The target is a PqqD family protein from Archaea.

Target sequence: MFIPHRTDIQWEYFGPPGPHPDIEGVCGRRVRIIQEKNLSKFEKFISALMKAPTHVNRDLDDLNSLMWELMDGNRNFAEIVQLMDSTFHERMIPTTERSLASIDQLVKLGYVRIDPLVDENLSA

Starting binder sequence: SELRRELARISRAFDRGRERYYRELRELRRRGEATPENIERVRARTGRGPTDLEELNRAVEALAAQ

Co-folded model of the target and the binder:
């Protein structure tokens, strides 16, 4: 079973909505992934004094942002490819290659897992 | 491996079919000939269908189960 599922990492929407399918929980805005730095108590104190951020932001482009929204544990790879193709058309070509590369990268970063089962906590 | 080559083959066939579809559709629109009948003929000619998606999904699942 190949069901991509985003993890519980923090993320937020930014920017205006763009093209997207009519699916609950999908709004077509860009996604910003927020990863906390693994800082010690002393490093956090120093960061606050220097007004340095304690997190790293990763801003996804419009294509990867829609893929992120679609990877909620409800769709297999072929369904994701079909939705990306029907939304972005020639902009997504080569569609399967780009989709596989994006999913592979997100899995390697620990932002997405491949799971045969939908997590009940994400169905709310 | 054999599974990787199979996935790559299926992926390329799918992506080339979609590329051809969009190219031919763009040409129909340029000529003012993008009627539903002509669009359907392009869709049929470029070979995108449920079989392609089922093959794609099976190939990905086979590789992931390794």
């Amino acid at each position: 079973m190949f069901i991509p599922h985003r993890t519980d990492i923090q993320w937020e929407y930014f920017g205006p909505p763009g093209p997207h399918p009519d699916i609950e929980g999908v709004c077509g805005r860009r996604v910003r992934i927020i990863q906390e730095k693994n800082l010690s108590k002393f490093e956090k104190f120093i960061s606050a004094l220097m007004k340095a951020p304690t997190h790293v932001n990763r801003d996804l482009d419009d294509l990867n942002s829609l893929m992120w929204e679609l990877m909620d544990g409800n769709r297999n790879f072929a369904e994701i490819v079909q939705l990306m193709d029907s939304t972005f058309h020639e902009r997504m070509i080569p569609t399967t290659e780009r989709s596989l590369a994006s999913i592979d990268q997100l899995v390697k970063l620990g932002y997405v897992r491949i799971d045969p089962l939908v997590d009940e906590n994400l169905s709310a | 491996s054999e599974l990787r080559r199979e996935l790559a083959r299926i992926s390329r066939a799918f992506d080339r079919g979609r590329e051809r579809y969009y190219r031919e559709l763009r040409e129909l629109r340029r000529r003012g000939e993008a009627t539903p009948e002509n669009i359907e003929r392009v869709r049929a000619r470029t070979g995108r269908g449920p079989t392609d998606l089922e093959e794609l999904n099976r190939a990905v699942e086979a590789l992931a189960a390794q």

All structures and binding outcomes here come from computation, and none from measurement.

The first round makes the replacement F14→Y in the binder's first helix, and the modeled complex is stabilized. The tyrosine lies against the target's V81 and T96, just as the phenylalanine does, and its hydroxyl finds no steady partner. Elsewhere, binder S11 gains a hydrogen bond to target T96, binder N57 gains one to the backbone of target F77, and binder L53 takes over from L56 in touching target V81. The benefit may come from these small adjustments around the ring. This variant becomes the reference, the design to beat.

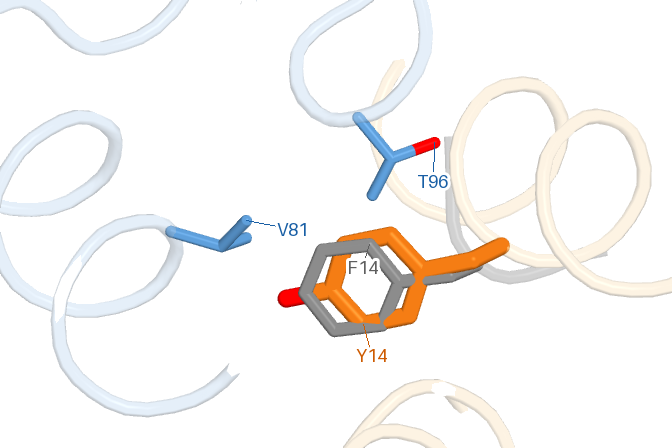
F14→Y beside target V81 and T96, with the old side chain in gray, the new one in orange and target residues in blue. Here and below, any dashes link polar atoms that lie close in one sampled model; the description keeps to bonds found in a majority of the models.

Next comes D15→F, also in the first helix, and the variant is predicted to bind far worse than the reference. The aspartate nestles against target P94, T95 and T96, hydrogen-bonding to the backbone of T95, T96 and E97 and to the T96 side chain. A carboxylate suits the exposed backbone NH groups at the start of a helix. Phenylalanine is bulkier and cannot accept those bonds, which probably explains why no reliable bound arrangement emerges.

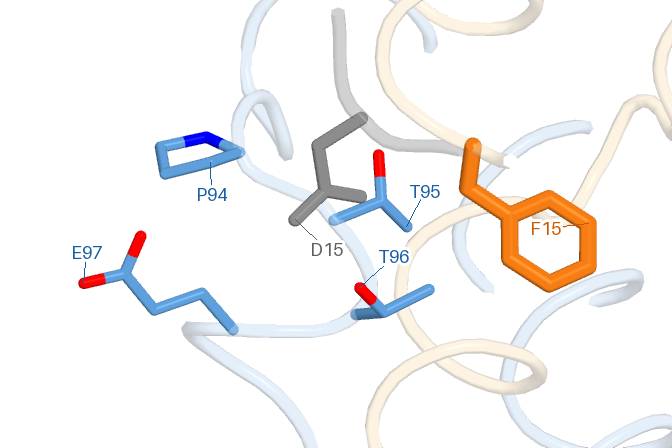
D15→F, laid onto the earlier design's pose, with target P94, T95, T96 and E97.

A8→R and S11→M in the first helix, together with E61→N in the third, bring no real predicted change from the reference. Position 8 has no lasting contact either way. M11 keeps the serine's backbone hydrogen bond to target T96 and exchanges its side-chain bond for contact with T96, E97 and L100. N61 stops leaning on target M1 and F2 and bonds to the F2 backbone. Binder L7, L53 and N57 each lose a contact, so gains and losses may cancel. None of the three replacements is kept.

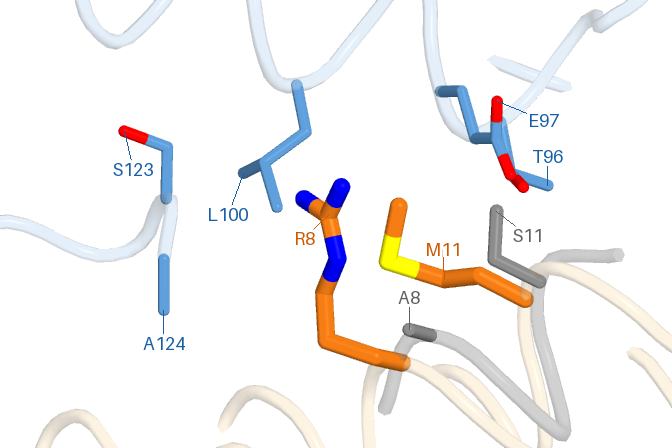
S11→M and A8→R, with target T96, E97, L100, S123 and A124.

After D15→F, E19→V and E61→D, the predicted affinity is far lower. The reference uses these positions to grip the target's P94–E97 stretch, to touch I93, and to touch M1 and F2, respectively. The variant has no dependable placement from which to read new contacts. D15→F does comparable damage alone, so we learn little about the other two.

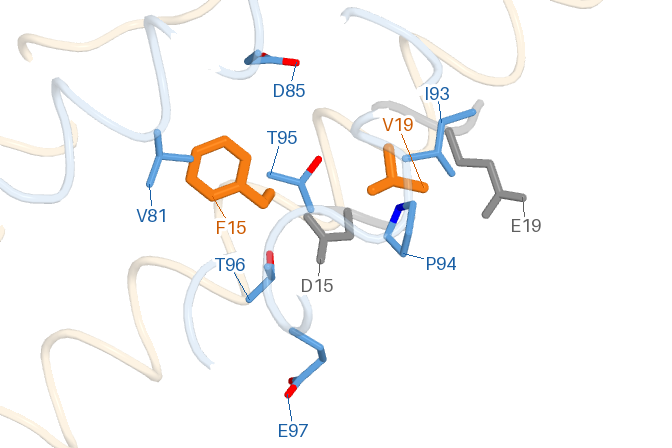
D15→F and E19→V, with target residues including I93, P94, T95, T96 and E97.

When D15→L, R18→M and N57→D are modeled together, the complex is greatly destabilized. Leucine cannot make the aspartate's hydrogen bonds, and methionine cannot keep the salt bridge from binder R18 to target D85. In the third helix, N57 rests on target N76 and A78 and bonds to the backbone of F77 and A78, where an aspartate would add a charge. No convincing complex forms, and the blame cannot be divided among the three.

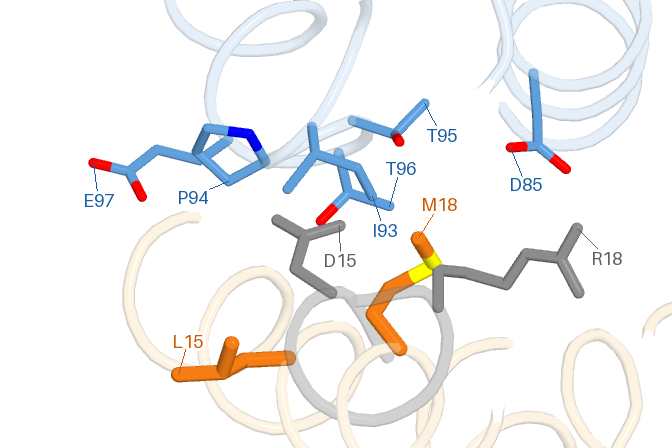
D15→L and R18→M, laid onto the earlier design's pose, with target D85, I93 and P94 through E97.

The following round combines S11→M with L63→V and Q66→E near the binder's C-terminus, and the variant is predicted to bind better than the reference. Positions 63 and 66 make no steady contact before or after. M11 again keeps the backbone bond to target T96 while its long, flexible side chain spreads over T96, E97 and L100. Binder L56 regains target V81, while L7 lets go of L100 and L53 of V81. Covering more surface with methionine is a plausible cause, but S11→M brings no net gain alongside A8→R and E61→N, so the credit stays with the set. All three replacements enter the reference.

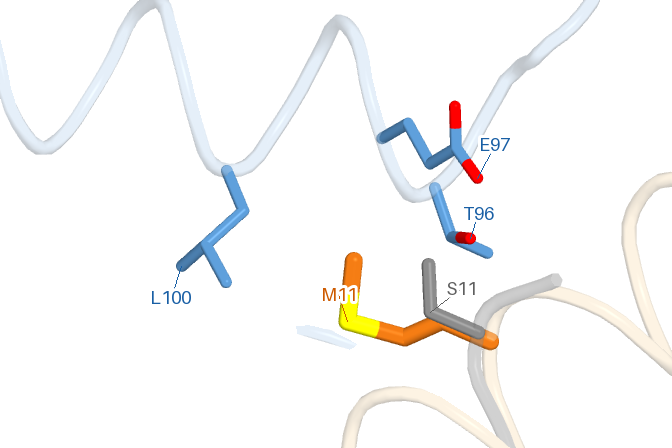
S11→M with target T96, E97 and L100.

E61→N on its own leaves the prediction about level with the reference. Both side chains touch target M1, and the asparagine adds a hydrogen bond to the backbone of F2. Such a bond at an exposed chain end may do little more than replace one to water. E61 stays.

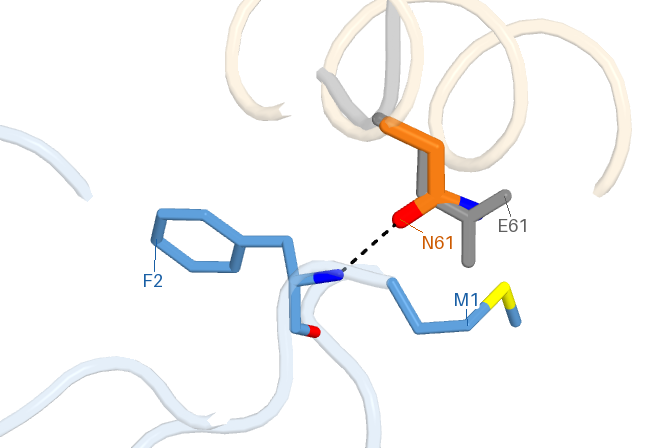
E61→N with target M1 and F2.

After E19→A, E55→Q and R58→V, the computed affinity is essentially the same. The glutamate at binder position 19 lies along target I93, which the short alanine only grazes. Positions 55 and 58, in the third helix, have no regular partner on the target in either form. The contact between E19 and I93 seems dispensable, and the reference stands.

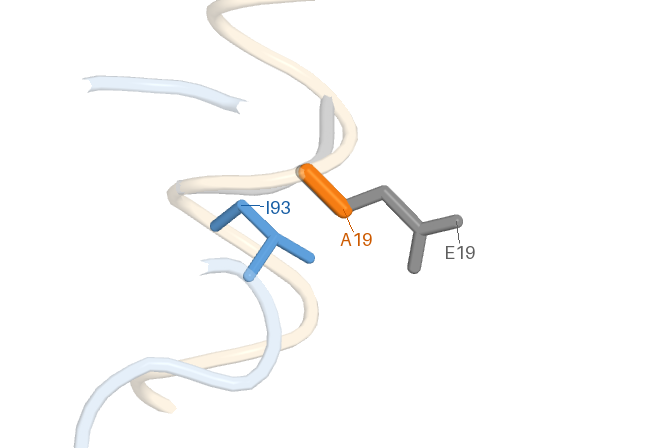
E19→A with target I93.

With R16→E, T51→P and E61→N modeled together, the stability of the complex is about unchanged. Positions 16 and 51, in the first and third helices, stay out of steady contact. N61 once more touches target M1 and bonds to the F2 backbone, with as little effect as before. Nothing is carried forward.

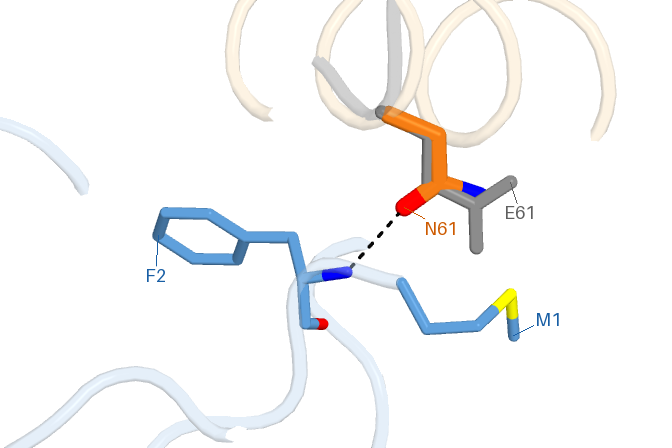
E61→N with target M1 and F2.

D15→F returns, now with M11 in place, and the variant is predicted to bind far worse than the reference. The hydrogen bonds to target T95, T96 and E97 are again impossible, and the binder has no well-defined position on the target. The methionine's neighboring contacts evidently cannot make up for this replacement.

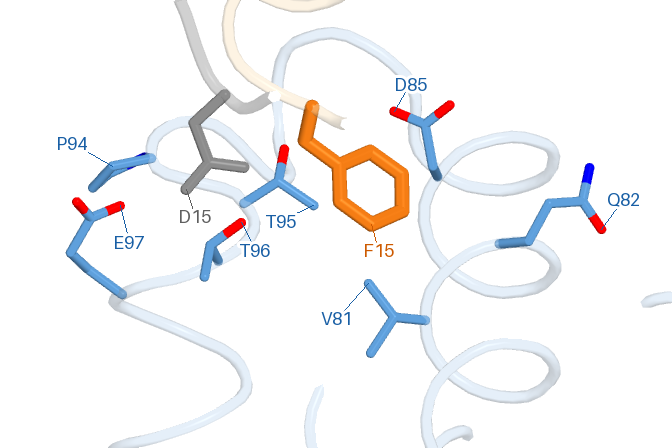
D15→F with target residues including P94, T95, T96 and E97.

R16→E alone amounts to no predicted change from the reference. Although it directly follows D15 in the binder, neither side chain engages the target, which is probably why reversing the charge matters so little. Binder L56 slips off target V81 at no evident cost. R16 is retained.

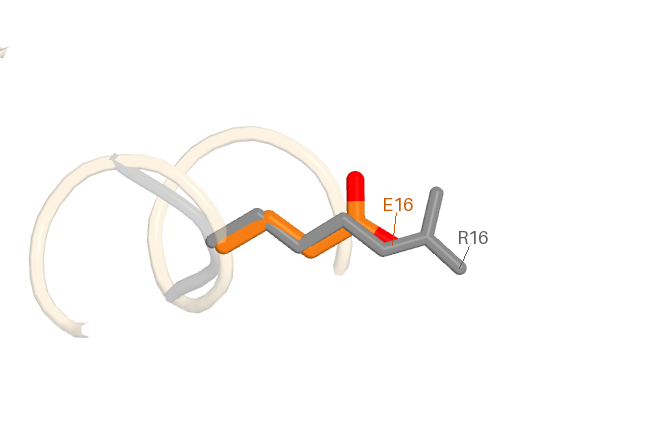
R16→E, with no target residue close enough to draw.

After G49→T, in the loop before the binder's third helix, the predicted affinity is about the same. Threonine restricts a backbone more than glycine does, but neither residue holds a contact with the target, and the loop appears to accept either. The reference keeps its glycine.

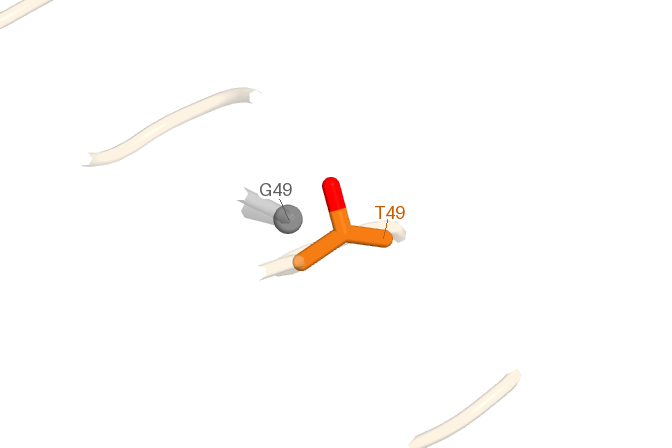
G49→T, with no target residue near enough to show.

When Y22→M is modeled in the first helix, the complex is destabilized. The tyrosine sits against target D85, H89, E90 and I93, and hydrogen-bonds to H89 and to both the side chain and backbone of D85. Methionine keeps only the contacts with E90 and I93. Binder Y14 and R18 make new hydrogen bonds to target D85, but these do not cover the loss. This partly polar patch seems to favor a broad ring tipped with a hydroxyl, and Y22 stays.

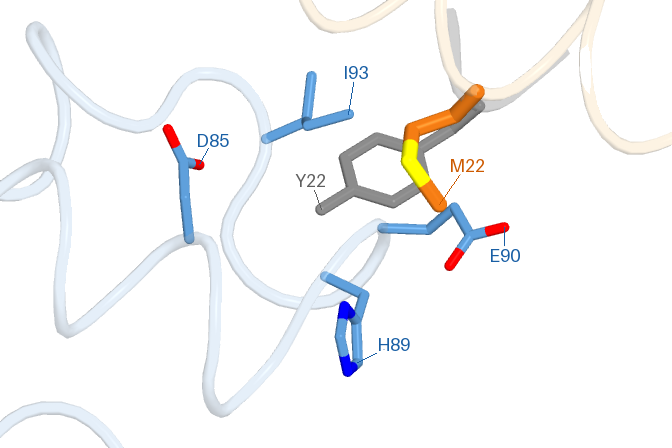
Y22→M with target D85, H89, E90 and I93.

The variant carrying E19→A, T46→V and E54→P is predicted to bind much as the reference does. Alanine again keeps only a faint touch on target I93. Position 46 in the second helix and position 54 in the third form no persistent contacts, old or new. This supports a minor role for E19, and the set is left behind.

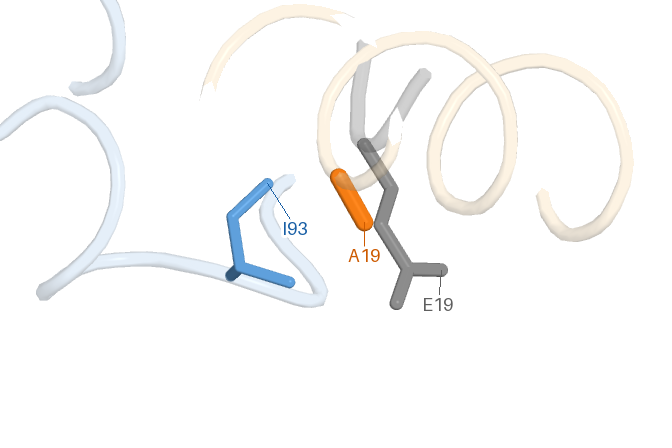
E19→A with target I93.

L56→F, in the third helix, is a predicted step down from the reference. The leucine fits against target F77, V81 and T96. Phenylalanine touches all of these and A78 too, and binder L53 picks up V81. However, binder Y14 loses target V81, and Y22 loses its close contact with D85 and its bond to that residue's backbone. The larger ring probably crowds the site and nudges the first helix away. A side chain can touch more of the target while the interface as a whole suffers. L56 remains.

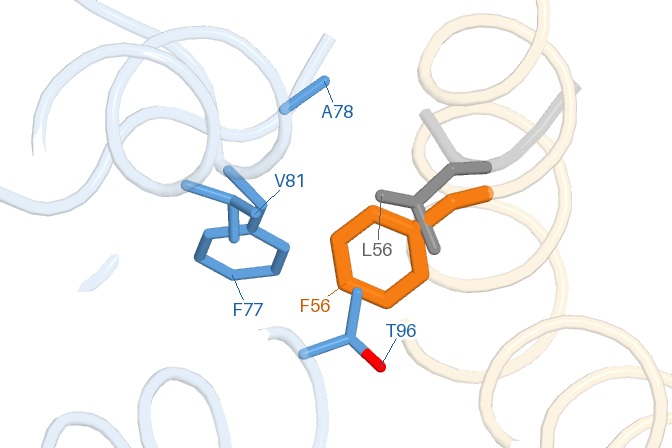
L56→F with target F77, A78, V81 and T96.

After E54→P alone, the modeled affinity hardly moves. Neither residue has a stable contact with the target, though binder N57 loses its bond to the backbone of target F77. Proline often disrupts helices, and may be tolerated here because it falls near the start of one. It is not adopted.

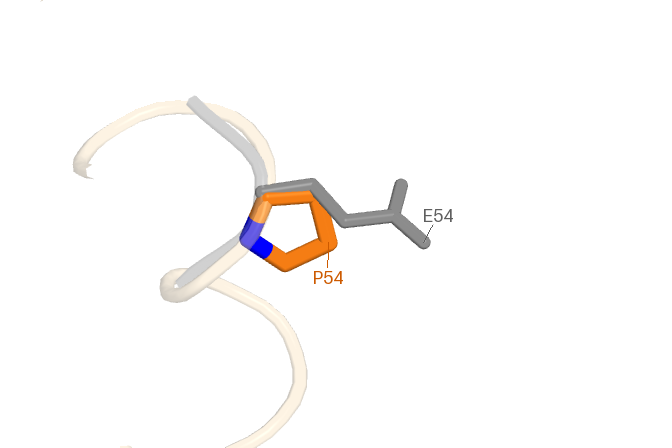
E54→P, with no target residue within drawing range.

When R20→Q is modeled, the complex is essentially unaffected. This first-helix position has no steady hold on the target with either side chain, so its positive charge seems to contribute little to the interface. The reference is unchanged.

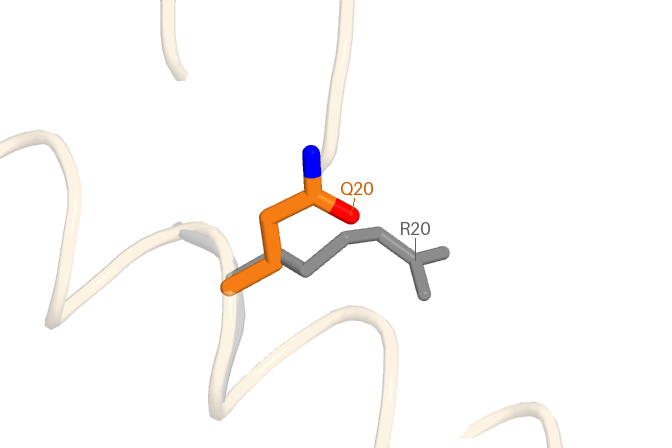
R20→Q, with no target residue close enough to draw.

According to the prediction, the D15→N variant binds worse than the reference. Asparagine is nearly the same size as aspartate, and it removes the like-charge pairing with target E97. Yet it keeps only the contact with P94 and the bond to the T95 backbone, losing the bonds to T96 and E97. The likely reason is that its amide replaces an accepting oxygen with a donor, a poor match for backbone NH groups. The carboxylate appears worth more than the repulsion costs, and D15 stays.

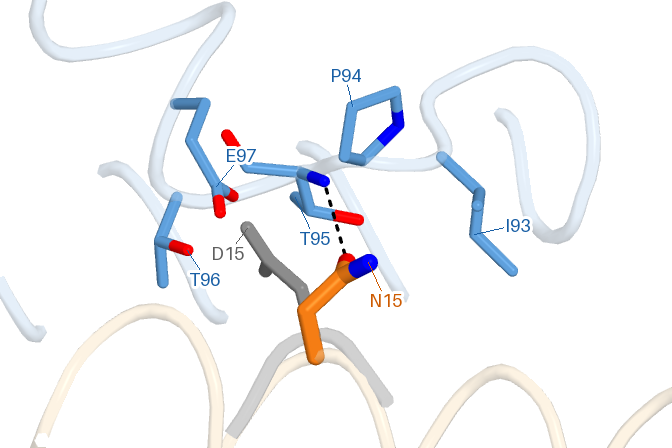
D15→N with target I93, P94, T95, T96 and E97.

M11→N, L56→W and E61→W together are a large predicted regression from the reference, with no trustworthy bound structure. Asparagine is shorter and more polar than the methionine that covers target T96, E97 and L100. One tryptophan replaces the glutamate beside target M1, and the other enters the site at F77, V81 and T96 where phenylalanine already seems too big. Crowding there is a reasonable suspicion, but this round cannot separate the three effects.

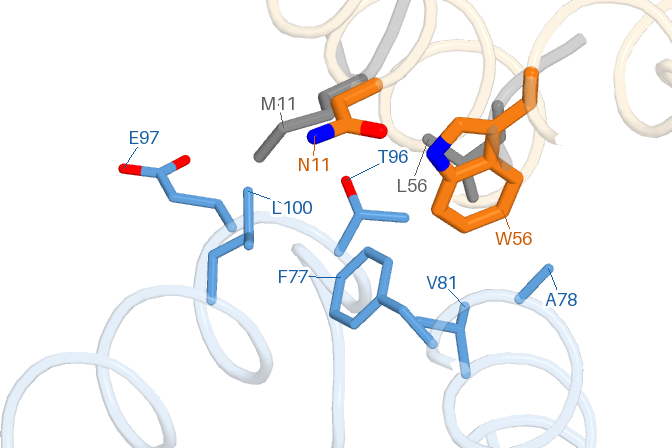
L56→W and M11→N, with target F77, A78, V81, T96, E97 and L100.

The best design overall carries F14→Y, S11→M, L63→V and Q66→E. It has a confidently modeled interface and is predicted to bind far better than the starting binder.

Final binder sequence: SELRRELARIMRAYDRGRERYYRELRELRRRGEATPENIERVRARTGRGPTDLEELNRAVEAVAAE

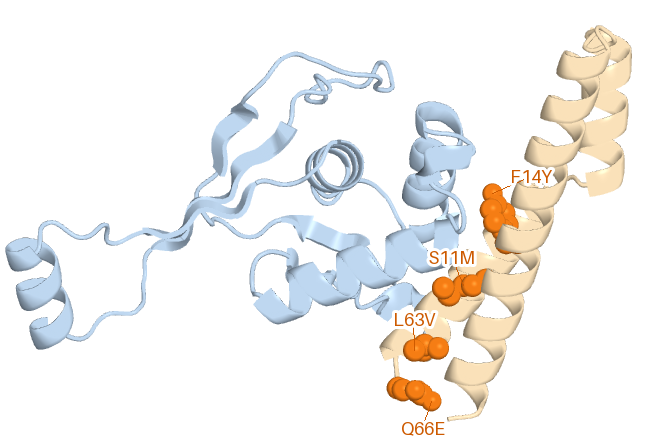
The whole final complex, with the target in pale blue, the binder in pale orange and the side chains that differ from the start as orange spheres.

The predictions favor a binder that meets this target with its first and third helices. The clearest preference is for aspartate at binder position 15, accepting hydrogen bonds from the target's T95–E97 stretch. Position 22 favors tyrosine, which combines packing with hydrogen bonds to target D85 and H89. Tyrosine is also preferred over phenylalanine at 14, against target V81 and T96, and a medium-sized leucine suits 56, against F77, V81 and T96. Methionine at 11 covers target T96, E97 and L100, though its benefit appears only in combination.

The binder's R18 salt bridge to target D85 and its N57 contacts with N76 through A78 are sensible to keep, although neither is tested alone. The same holds for the untested hydrophobic contacts of binder L53, V60 and A64 with target A78, F77 and F2. Binder positions 19 and 61 tolerate alanine and asparagine, respectively, and replacements at noncontacting positions such as 16, 20, 49 and 54 make little difference. What the predictions disfavor is a hydrophobic residue or even a neutral amide at 15, giving up the ring and hydroxyl at 22, and aromatic bulk at 56.